# Minibinder variants against the ABC transporter ATP-binding protein YxlF

Target, bacterial YxlF: MLICDKLYKRYAKNAPYAVEDLTLKVGEGEIFGFLGPNGAGKSTTIKMIVSLLNSDSGEVSLDGITAKDDPIAYKRLIGYVADEPQFYDKMSANEHLAFIGDLYRIPQDERTERISKLAVTLRLQDALDDEIGSFSHGMRQKLAIISALLPAPKLLVLDEPMVGLDPKASFEVKNLLKELAKEGKIVFFSTHVLEVAQQLCTSLGIINEGKLIYHGTFEALQNERDESLEELFLELTEKG

Starting binder: MFKRIVKIAVLLLEQLLEKHPKFSDKVKKRIRKVIELLKKGKLTEEELFQIYYFYNVGNDPEGFLKTLEKIIKKR

Here is the predicted structure of the unmutated complex.
Amino acid sequence: MLICDKLYKRYAKNAPYAVEDLTLKVGEGEIFGFLGPNGAGKSTTIKMIVSLLNSDSGEVSLDGITAKDDPIAYKRLIGYVADEPQFYDKMSANEHLAFIGDLYRIPQDERTERISKLAVTLRLQDALDDEIGSFSHGMRQKLAIISALLPAPKLLVLDEPMVGLDPKASFEVKNLLKELAKEGKIVFFSTHVLEVAQQLCTSLGIINEGKLIYHGTFEALQNERDESLEELFLELTEKG
Amino acid sequence: MFKRIVKIAVLLLEQLLEKHPKFSDKVKKRIRKVIELLKKGKLTEEELFQIYYFYNVGNDPEGFLKTLEKIIKKR
Repeated sequence: MLICDKLYKRYAKNAPYAVEDLTLKVGEGEIFGFLGPNGAGKSTTIKMIVSLLNSDSGEVSLDGITAKDDPIAYKRLIGYVADEPQFYDKMSANEHLAFIGDLYRIPQDERTERISKLAVTLRLQDALDDEIGSFSHGMRQKLAIISALLPAPKLLVLDEPMVGLDPKASFEVKNLLKELAKEGKIVFFSTHVLEVAQQLCTSLGIINEGKLIYHGTFEALQNERDESLEELFLELTEKG
Repeated sequence: MFKRIVKIAVLLLEQLLEKHPKFSDKVKKRIRKVIELLKKGKLTEEELFQIYYFYNVGNDPEGFLKTLEKIIKKR
């Protein structure tokens, strides 16, 4: 269970809150879509969840573990895929994954099995011996996802994961995320694109001007209105 | 195992210095100090984990800088 409890964050004493009174819970097996316009507080919230940014007040916990109480144990439960993943371009994908395996002390048989399964699922298996510098944006995204999943985290957090992916790569990533949820993992992704959230998430949160203005399912949101999801999203985030 | 982690961590940090000229001189000096400590074998496994965890962010210099400062201050 991921729990955000009354999170607040502003970047200057006199600035408006980037995130204000944010409370949400995301359970095992959920694919949670964090939807909002750019500048609404999505990235700030993600950074607090993954412990890259301290909240001004409130707390984030994962299965009762907080970053304040045990920062290493907390971070080991999380796989994070940034919007622009960073690699050393002159190494192969296999060399990078060996580095991750060493860093997390993953037994060789387990890492071999996990790498094979993840690479086949994302259709990257034939590129693992190629230099990362030759990778397309989509291939770099897939490698970032494999890297984040190799340690077998409880929570996978992805920042704008579908941006710049062709339809085939997008389909492969969506299928992997659905498989992780079926295994009982927690998937948390941000997007500013309603269609991405609609296609993938089992539950959603809508954030605007630093405030969580909806938390629920698309079904609950749609069943109350005759409007399209696009019209309803625009109404909820008006002037955002 | 440890040799590979240290070698790749050095390569990642050196690439970061090369690709991000926007870092202030203060930030660059901290990164170079951490590279020096890495090459001397003076960082722990937990410190290497923290460097990698923050390296993957790219866009959060505050958390990264605080991590580097903690590593340097222990010396």

All structures and binding effects described here are computed predictions, not measurements.

## R4V, F49Y, Y55R, V57R

The starting binder is the initial template. Its R4 forms a salt bridge with target D102, F49 rests against target I72, K75, R76, L103 and Y104, and Y55 and V57 touch target Q86 and L52, respectively. These substitutions greatly weaken the predicted association. No reliable bound arrangement emerges, so the cause cannot be traced.

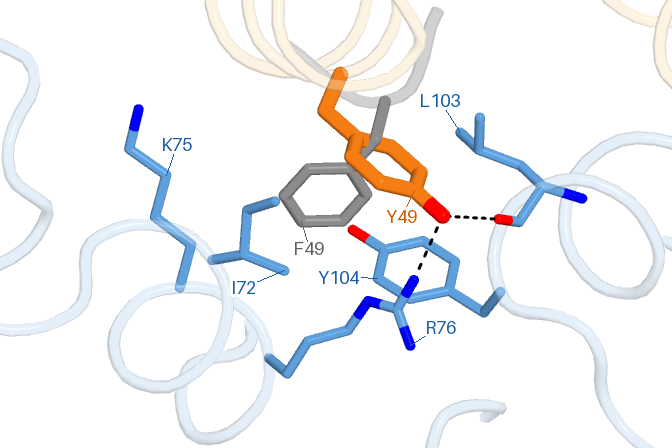
F49Y near target I72, K75, R76, L103 and Y104, with the old side chain gray, the new one orange and target residues blue. Dashes in these pictures mark polar contacts in a single prediction; the description keeps to bonds found in a majority of the models.

## I8T, E46D, N56K, V57A

Binder I8 contacts target M91 and F99, E46 grazes target I72, N56 lies loosely near target Q86, and V57 meets target L52. Together, the substitutions stabilize the modelled complex, and this variant becomes the template. T8 and A57 keep their partners, while K56 stays loose. D46 settles against target I72 and pairs with target R105, a plausible source of the gain.

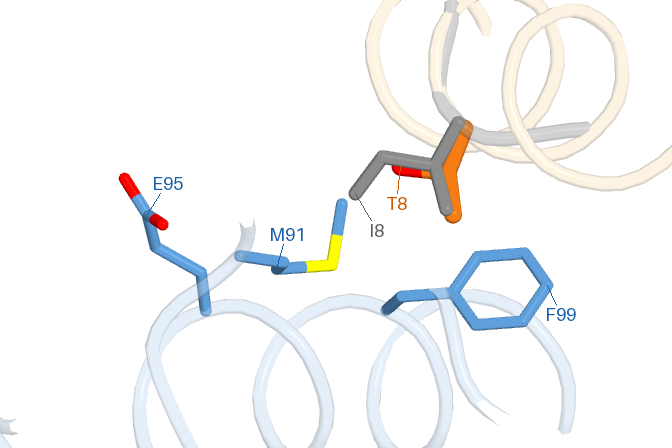
I8T beside target M91, E95 and F99.

## Y53L, K56M

Binder Y53 hydrogen-bonds to the target V50 backbone and leans on target L52 and K75; K56 makes only glancing contacts. The predicted effect is weaker binding, so the template stays. M56 reaches target F87, but L53 cannot make the hydrogen bond, and binder Q50 loses target I72 and K75. These losses may outweigh new salt bridges nearby.

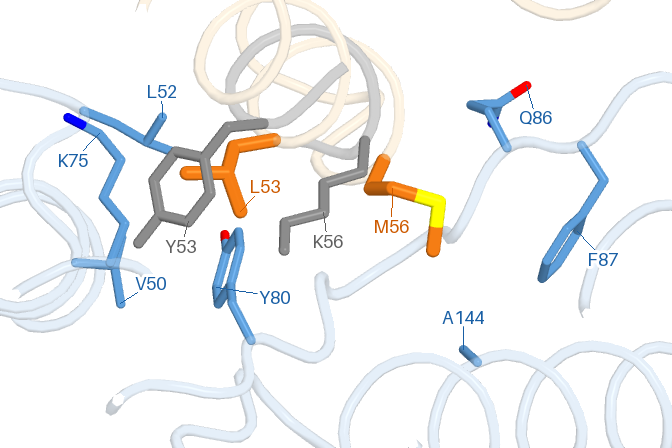
Y53L and K56M with target V50, L52, K75 and F87.

## R4F, A57H

Binder R4 pairs with target D102, and A57 touches target L52. Per the model, this pair probably lowers affinity and is dropped. F4 lies against target A98 and F99, and H57 adds target Y80. The extra packing may not repay the lost salt bridge.

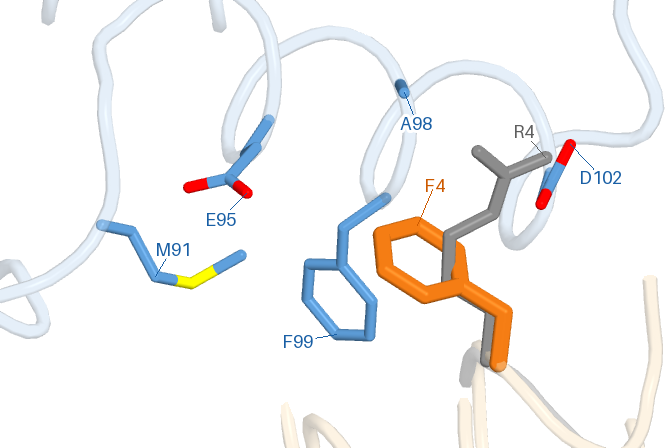
R4F near target A98, F99 and D102.

## L12M, P61T

Binder L12, in helix 1, contacts target Y88 and F99; P61 has no stable partner. In this variant the predicted interaction is strengthened, making it the template. M12 keeps only target F99, and T61 remains unengaged. Binder I5 gains target F99 and the Y55 backbone hydrogen-bonds to target Q86, suggesting an indirect benefit from better seating.

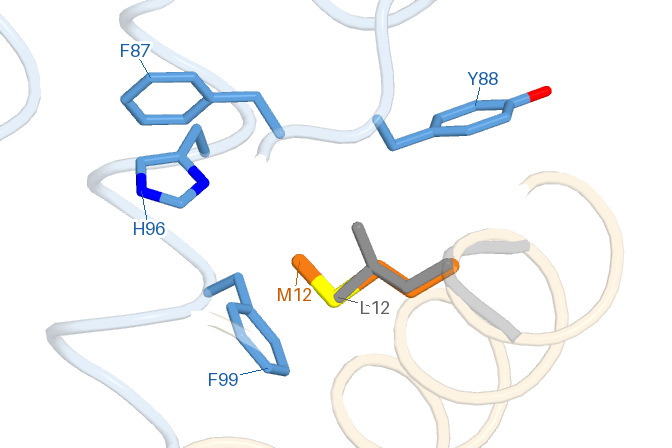
L12M among target F87, Y88, H96 and F99.

## I5L, N59F

Binder I5 sits against target F99, D102 and L103, while loop residue N59 brushes target Q86. The variant is expected to roughly equal the template, which is retained. L5 keeps the same partners, as suits a similar aliphatic residue. F59 packs against target Q86, perhaps offsetting the lost bond between that residue and the binder Y55 backbone.

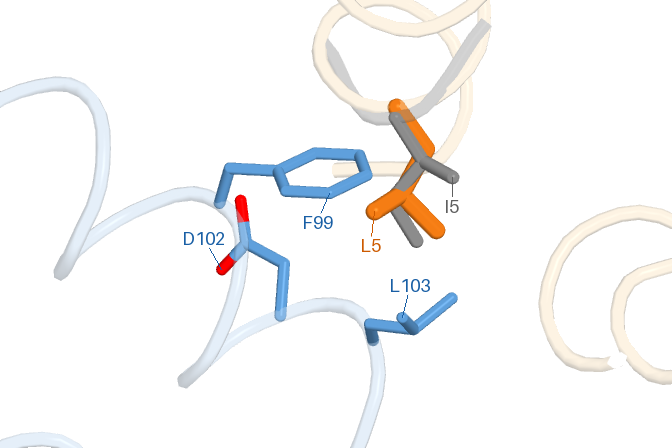
I5L against target F99, D102 and L103.

## M1N, F49L

Binder M1 touches target D102, and F49, in helix 3, spans target I72, K75, R76, L103 and Y104. The predicted association barely changes, and the template stands. N1 only skims target D102, while L49 retains target R76, L103 and Y104. A sizeable hydrophobic side chain may suffice at position 49.

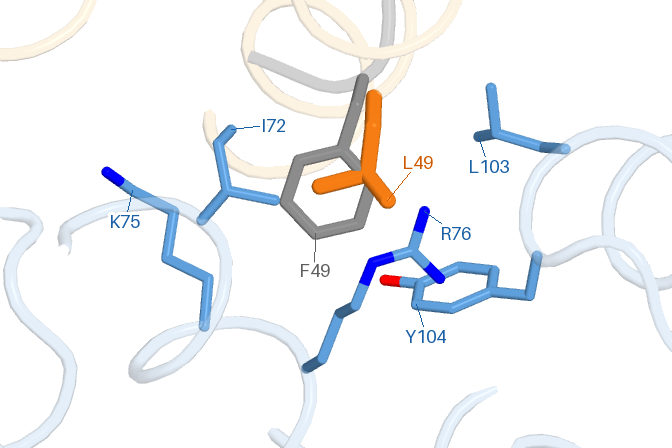
F49L with target I72, K75, R76, L103 and Y104.

## I5V, H20Y, F49A, G58K

Binder I5 and F49 both touch target L103, H20 has no steady partner, and G58 grazes target Q86. The combination destabilizes the modelled complex and is discarded. Y20 hydrogen-bonds to target Q86 and K58 pairs with target E84. However, V5 loses target L103 and A49 keeps nothing else, so the added polar contacts probably cannot replace the hydrophobic packing.

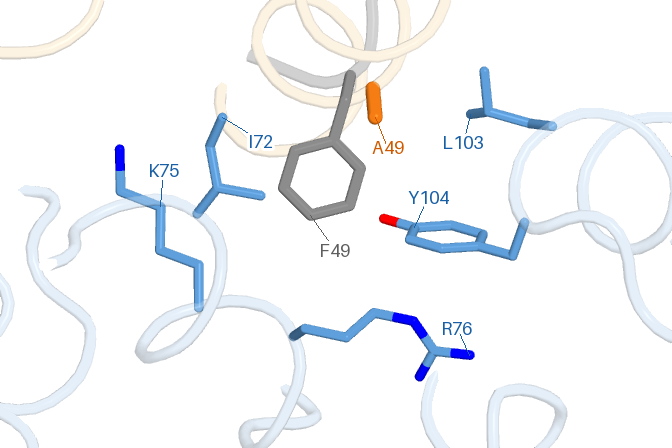
F49A facing target I72, K75, R76, L103 and Y104.

## T8A, Y53K

Binder T8 contacts target M91 and F99, while Y53 bonds to the target V50 backbone beside L52 and K75. Predicted binding becomes much weaker, so neither substitution is kept. A8 loses target M91. K53 hydrogen-bonds to the target S51 backbone but brings positive charge near target K75, making repulsion a likely contributor.

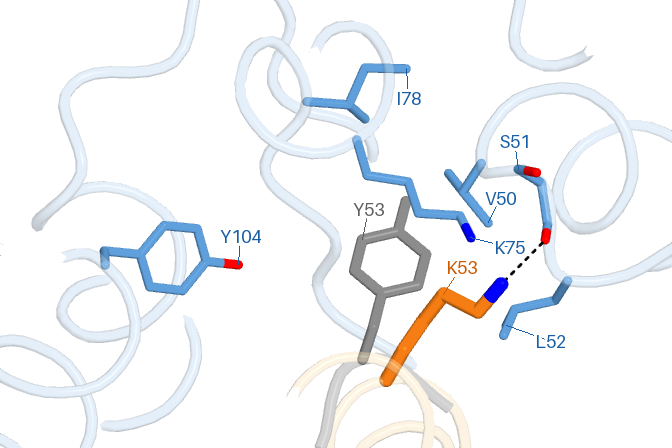
Y53K near target V50, S51, L52 and K75.

## L11I, Y55L

Binder L11 touches target Y88; Y55 lies along target Q86, hydrogen-bonding to it and to the F87 backbone. The model suggests lower affinity, leaving the template in place. I11 keeps its partner, but L55 scarcely reaches target Q86. Binder Q15 and K19 also lose their bonds to target D89, so the grip on this loop seems to loosen.

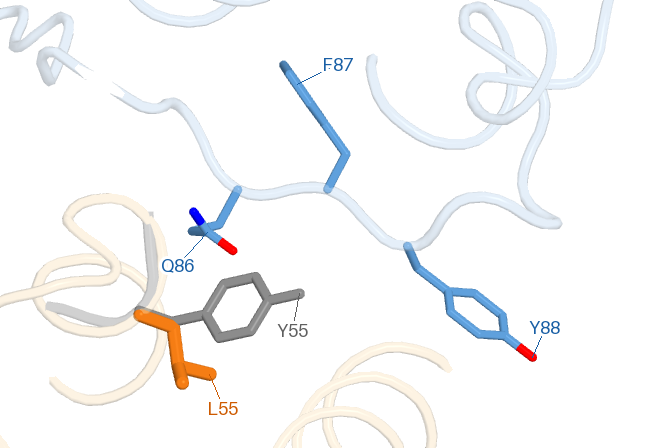
Y55L beside target Q86, F87 and Y88.

## R4S, I5V, L16Y, Y55K

Binder R4 and I5 both engage target D102, L16 grazes target Q86, and Y55 holds target Q86 and F87. The predicted interaction is weakened, and the template is unchanged. V5 keeps its partners and Y16 finds none. S4 trades the salt bridge for a hydrogen bond, and K55 largely leaves the target loop; either could explain the decline.

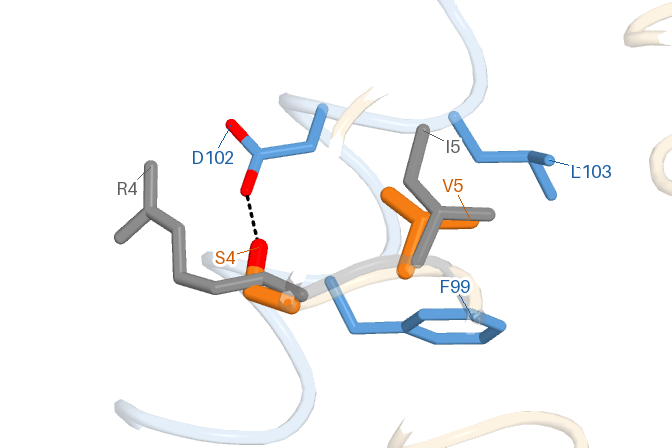
I5V and R4S near target F99, D102 and L103.

## M1G, F54V

Binder M1 rests on target D102, and F54 on target L52. This variant is expected to surpass the template and replaces it. V54 keeps its contact, and the G1 backbone hydrogen-bonds to target D102. Binder R4 gains packing and a hydrogen bond at target A98, so losing the methionine may let helix 1 settle more closely.

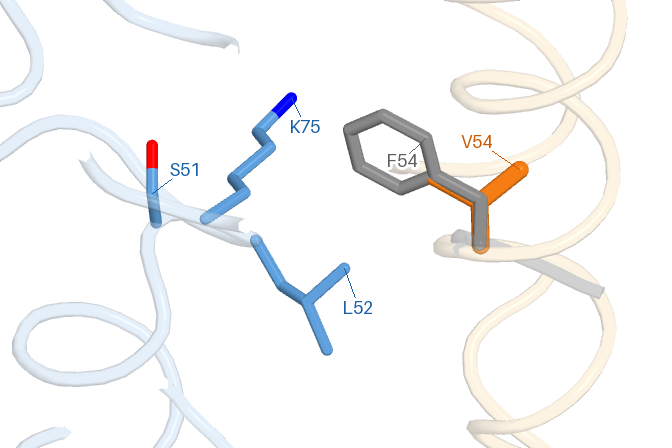
F54V with target S51, L52 and K75.

## V54H, Y55F

Binder V54 touches target L52, and Y55 holds target Q86 and F87. The predicted association is about the same, so the template remains. H54 adds a hydrogen bond to target K75. F55 loses the tyrosine's hydrogen bonds but packs against both loop residues, suggesting that the ring matters more than the hydroxyl.

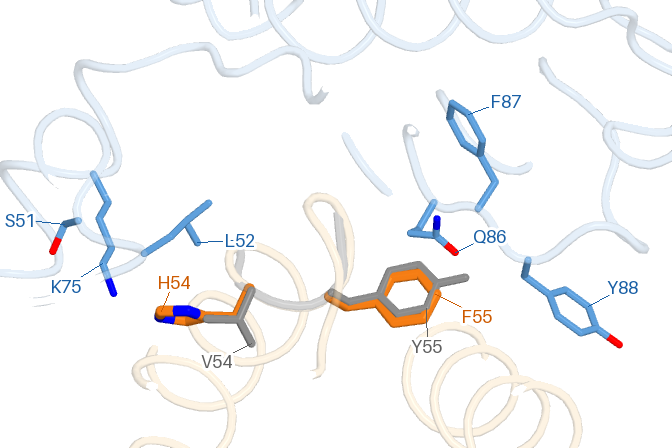
Y55F and V54H near target L52, K75, Q86 and F87.

## Y52T, K56E

Binder Y52 covers target H96, F99, I100 and L103, whereas K56 only skirts the surface. These substitutions destabilize the modelled complex and are set aside. T52 loses target H96 and I100, and E56 finds no firm partner. Threonine is probably too small for this largely hydrophobic patch, although the charge reversal may contribute.

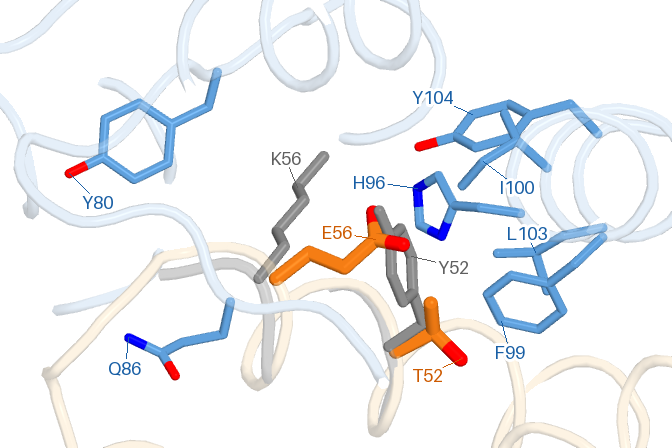
Y52T and K56E with target Q86, H96, F99, I100 and L103.

## Y53Q, D60L

Binder Y53 engages target V50, L52 and K75, and D60 brushes target L52. Predicted binding is essentially unchanged, as is the template. Q53 keeps target K75 and hydrogen-bonds to target Y104; L60 has no lasting contact. An uncharged, polar side chain can apparently stand in for this tyrosine.

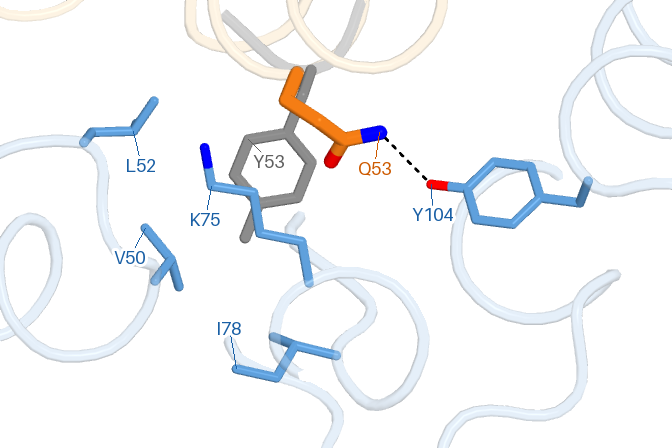
Y53Q among target V50, L52, K75 and Y104.

## F49Y, Y55Q, K56V, N59H

Binder F49 spans the patch around target L103, Y55 holds target Q86 and F87, and K56 and N59 make faint contacts. The model points to far lower affinity, and the variant is dropped. Y49 keeps its partners and adds a hydrogen bond to the target K75 backbone, while V56 and H59 engage little. Q55 nearly loses the target loop, again implicating ring removal, though the separate effects are unresolved.

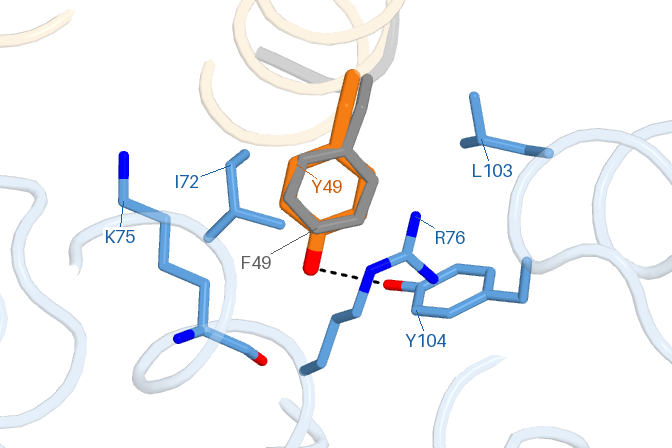
F49Y against target I72, K75, R76, L103 and Y104.

## Q50E, G63Y

Binder Q50 touches target I72 and hydrogen-bonds to target K75; G63 grazes target L52. The predicted interaction is roughly preserved, and the template is kept. E50 forms a salt bridge with target K75, and Y63 packs against target L52 and L53. The contacts do not explain why this brings no gain.

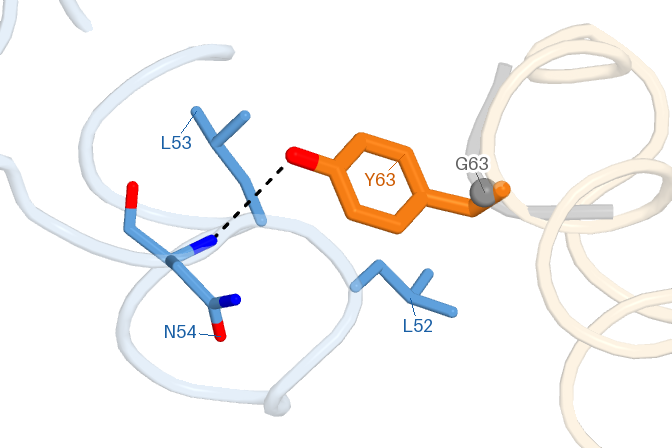
G63Y near target L52, L53 and N54.

## Overall best design

The best design carries M1G, I8T, L12M, E46D, F54V, N56K, V57A and P61T. It has a confidently modelled interface and is predicted to bind far better than the starting binder.

Final binder: GFKRIVKTAVLMLEQLLEKHPKFSDKVKKRIRKVIELLKKGKLTEDELFQIYYVYKAGNDTEGFLKTLEKIIKKR

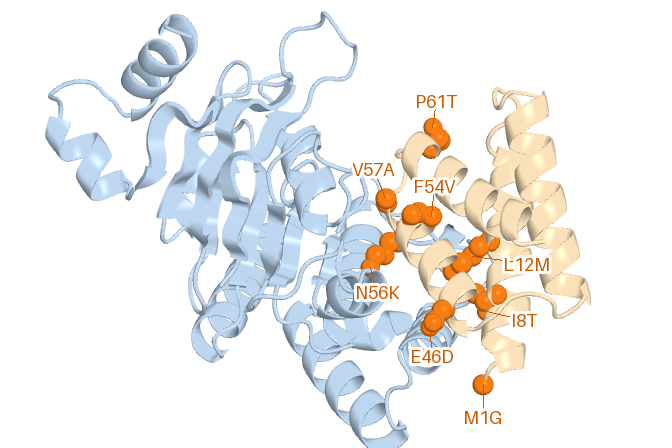
The final complex, with the target pale blue, the binder pale orange and side chains that differ from the start as orange spheres.

## What the predictions favor

Because substitutions come in groups, each preference is an inference. The predictions favor hydrophobic coverage of target F99, I100, L103 and Y104: isoleucine or leucine at binder position 5, methionine at 12, phenylalanine or leucine at 49, and tyrosine at 52. The target Q86–D89 loop suits an aromatic ring at binder position 55, supported by binder L11, Q15 and K19.

Around this core, the favored binder has R4 and E45 paired with target D102 and R105, and glutamine or glutamate at 50 facing target K75. Position 53 suits tyrosine or glutamine, while 54 tolerates varied side chains.

The changes to avoid are those recurring in, or most suspect within, variants predicted to bind worse: small residues at binder positions 49 or 52, loss of the ring at 55, removal of R4, and positive charge beside target K75.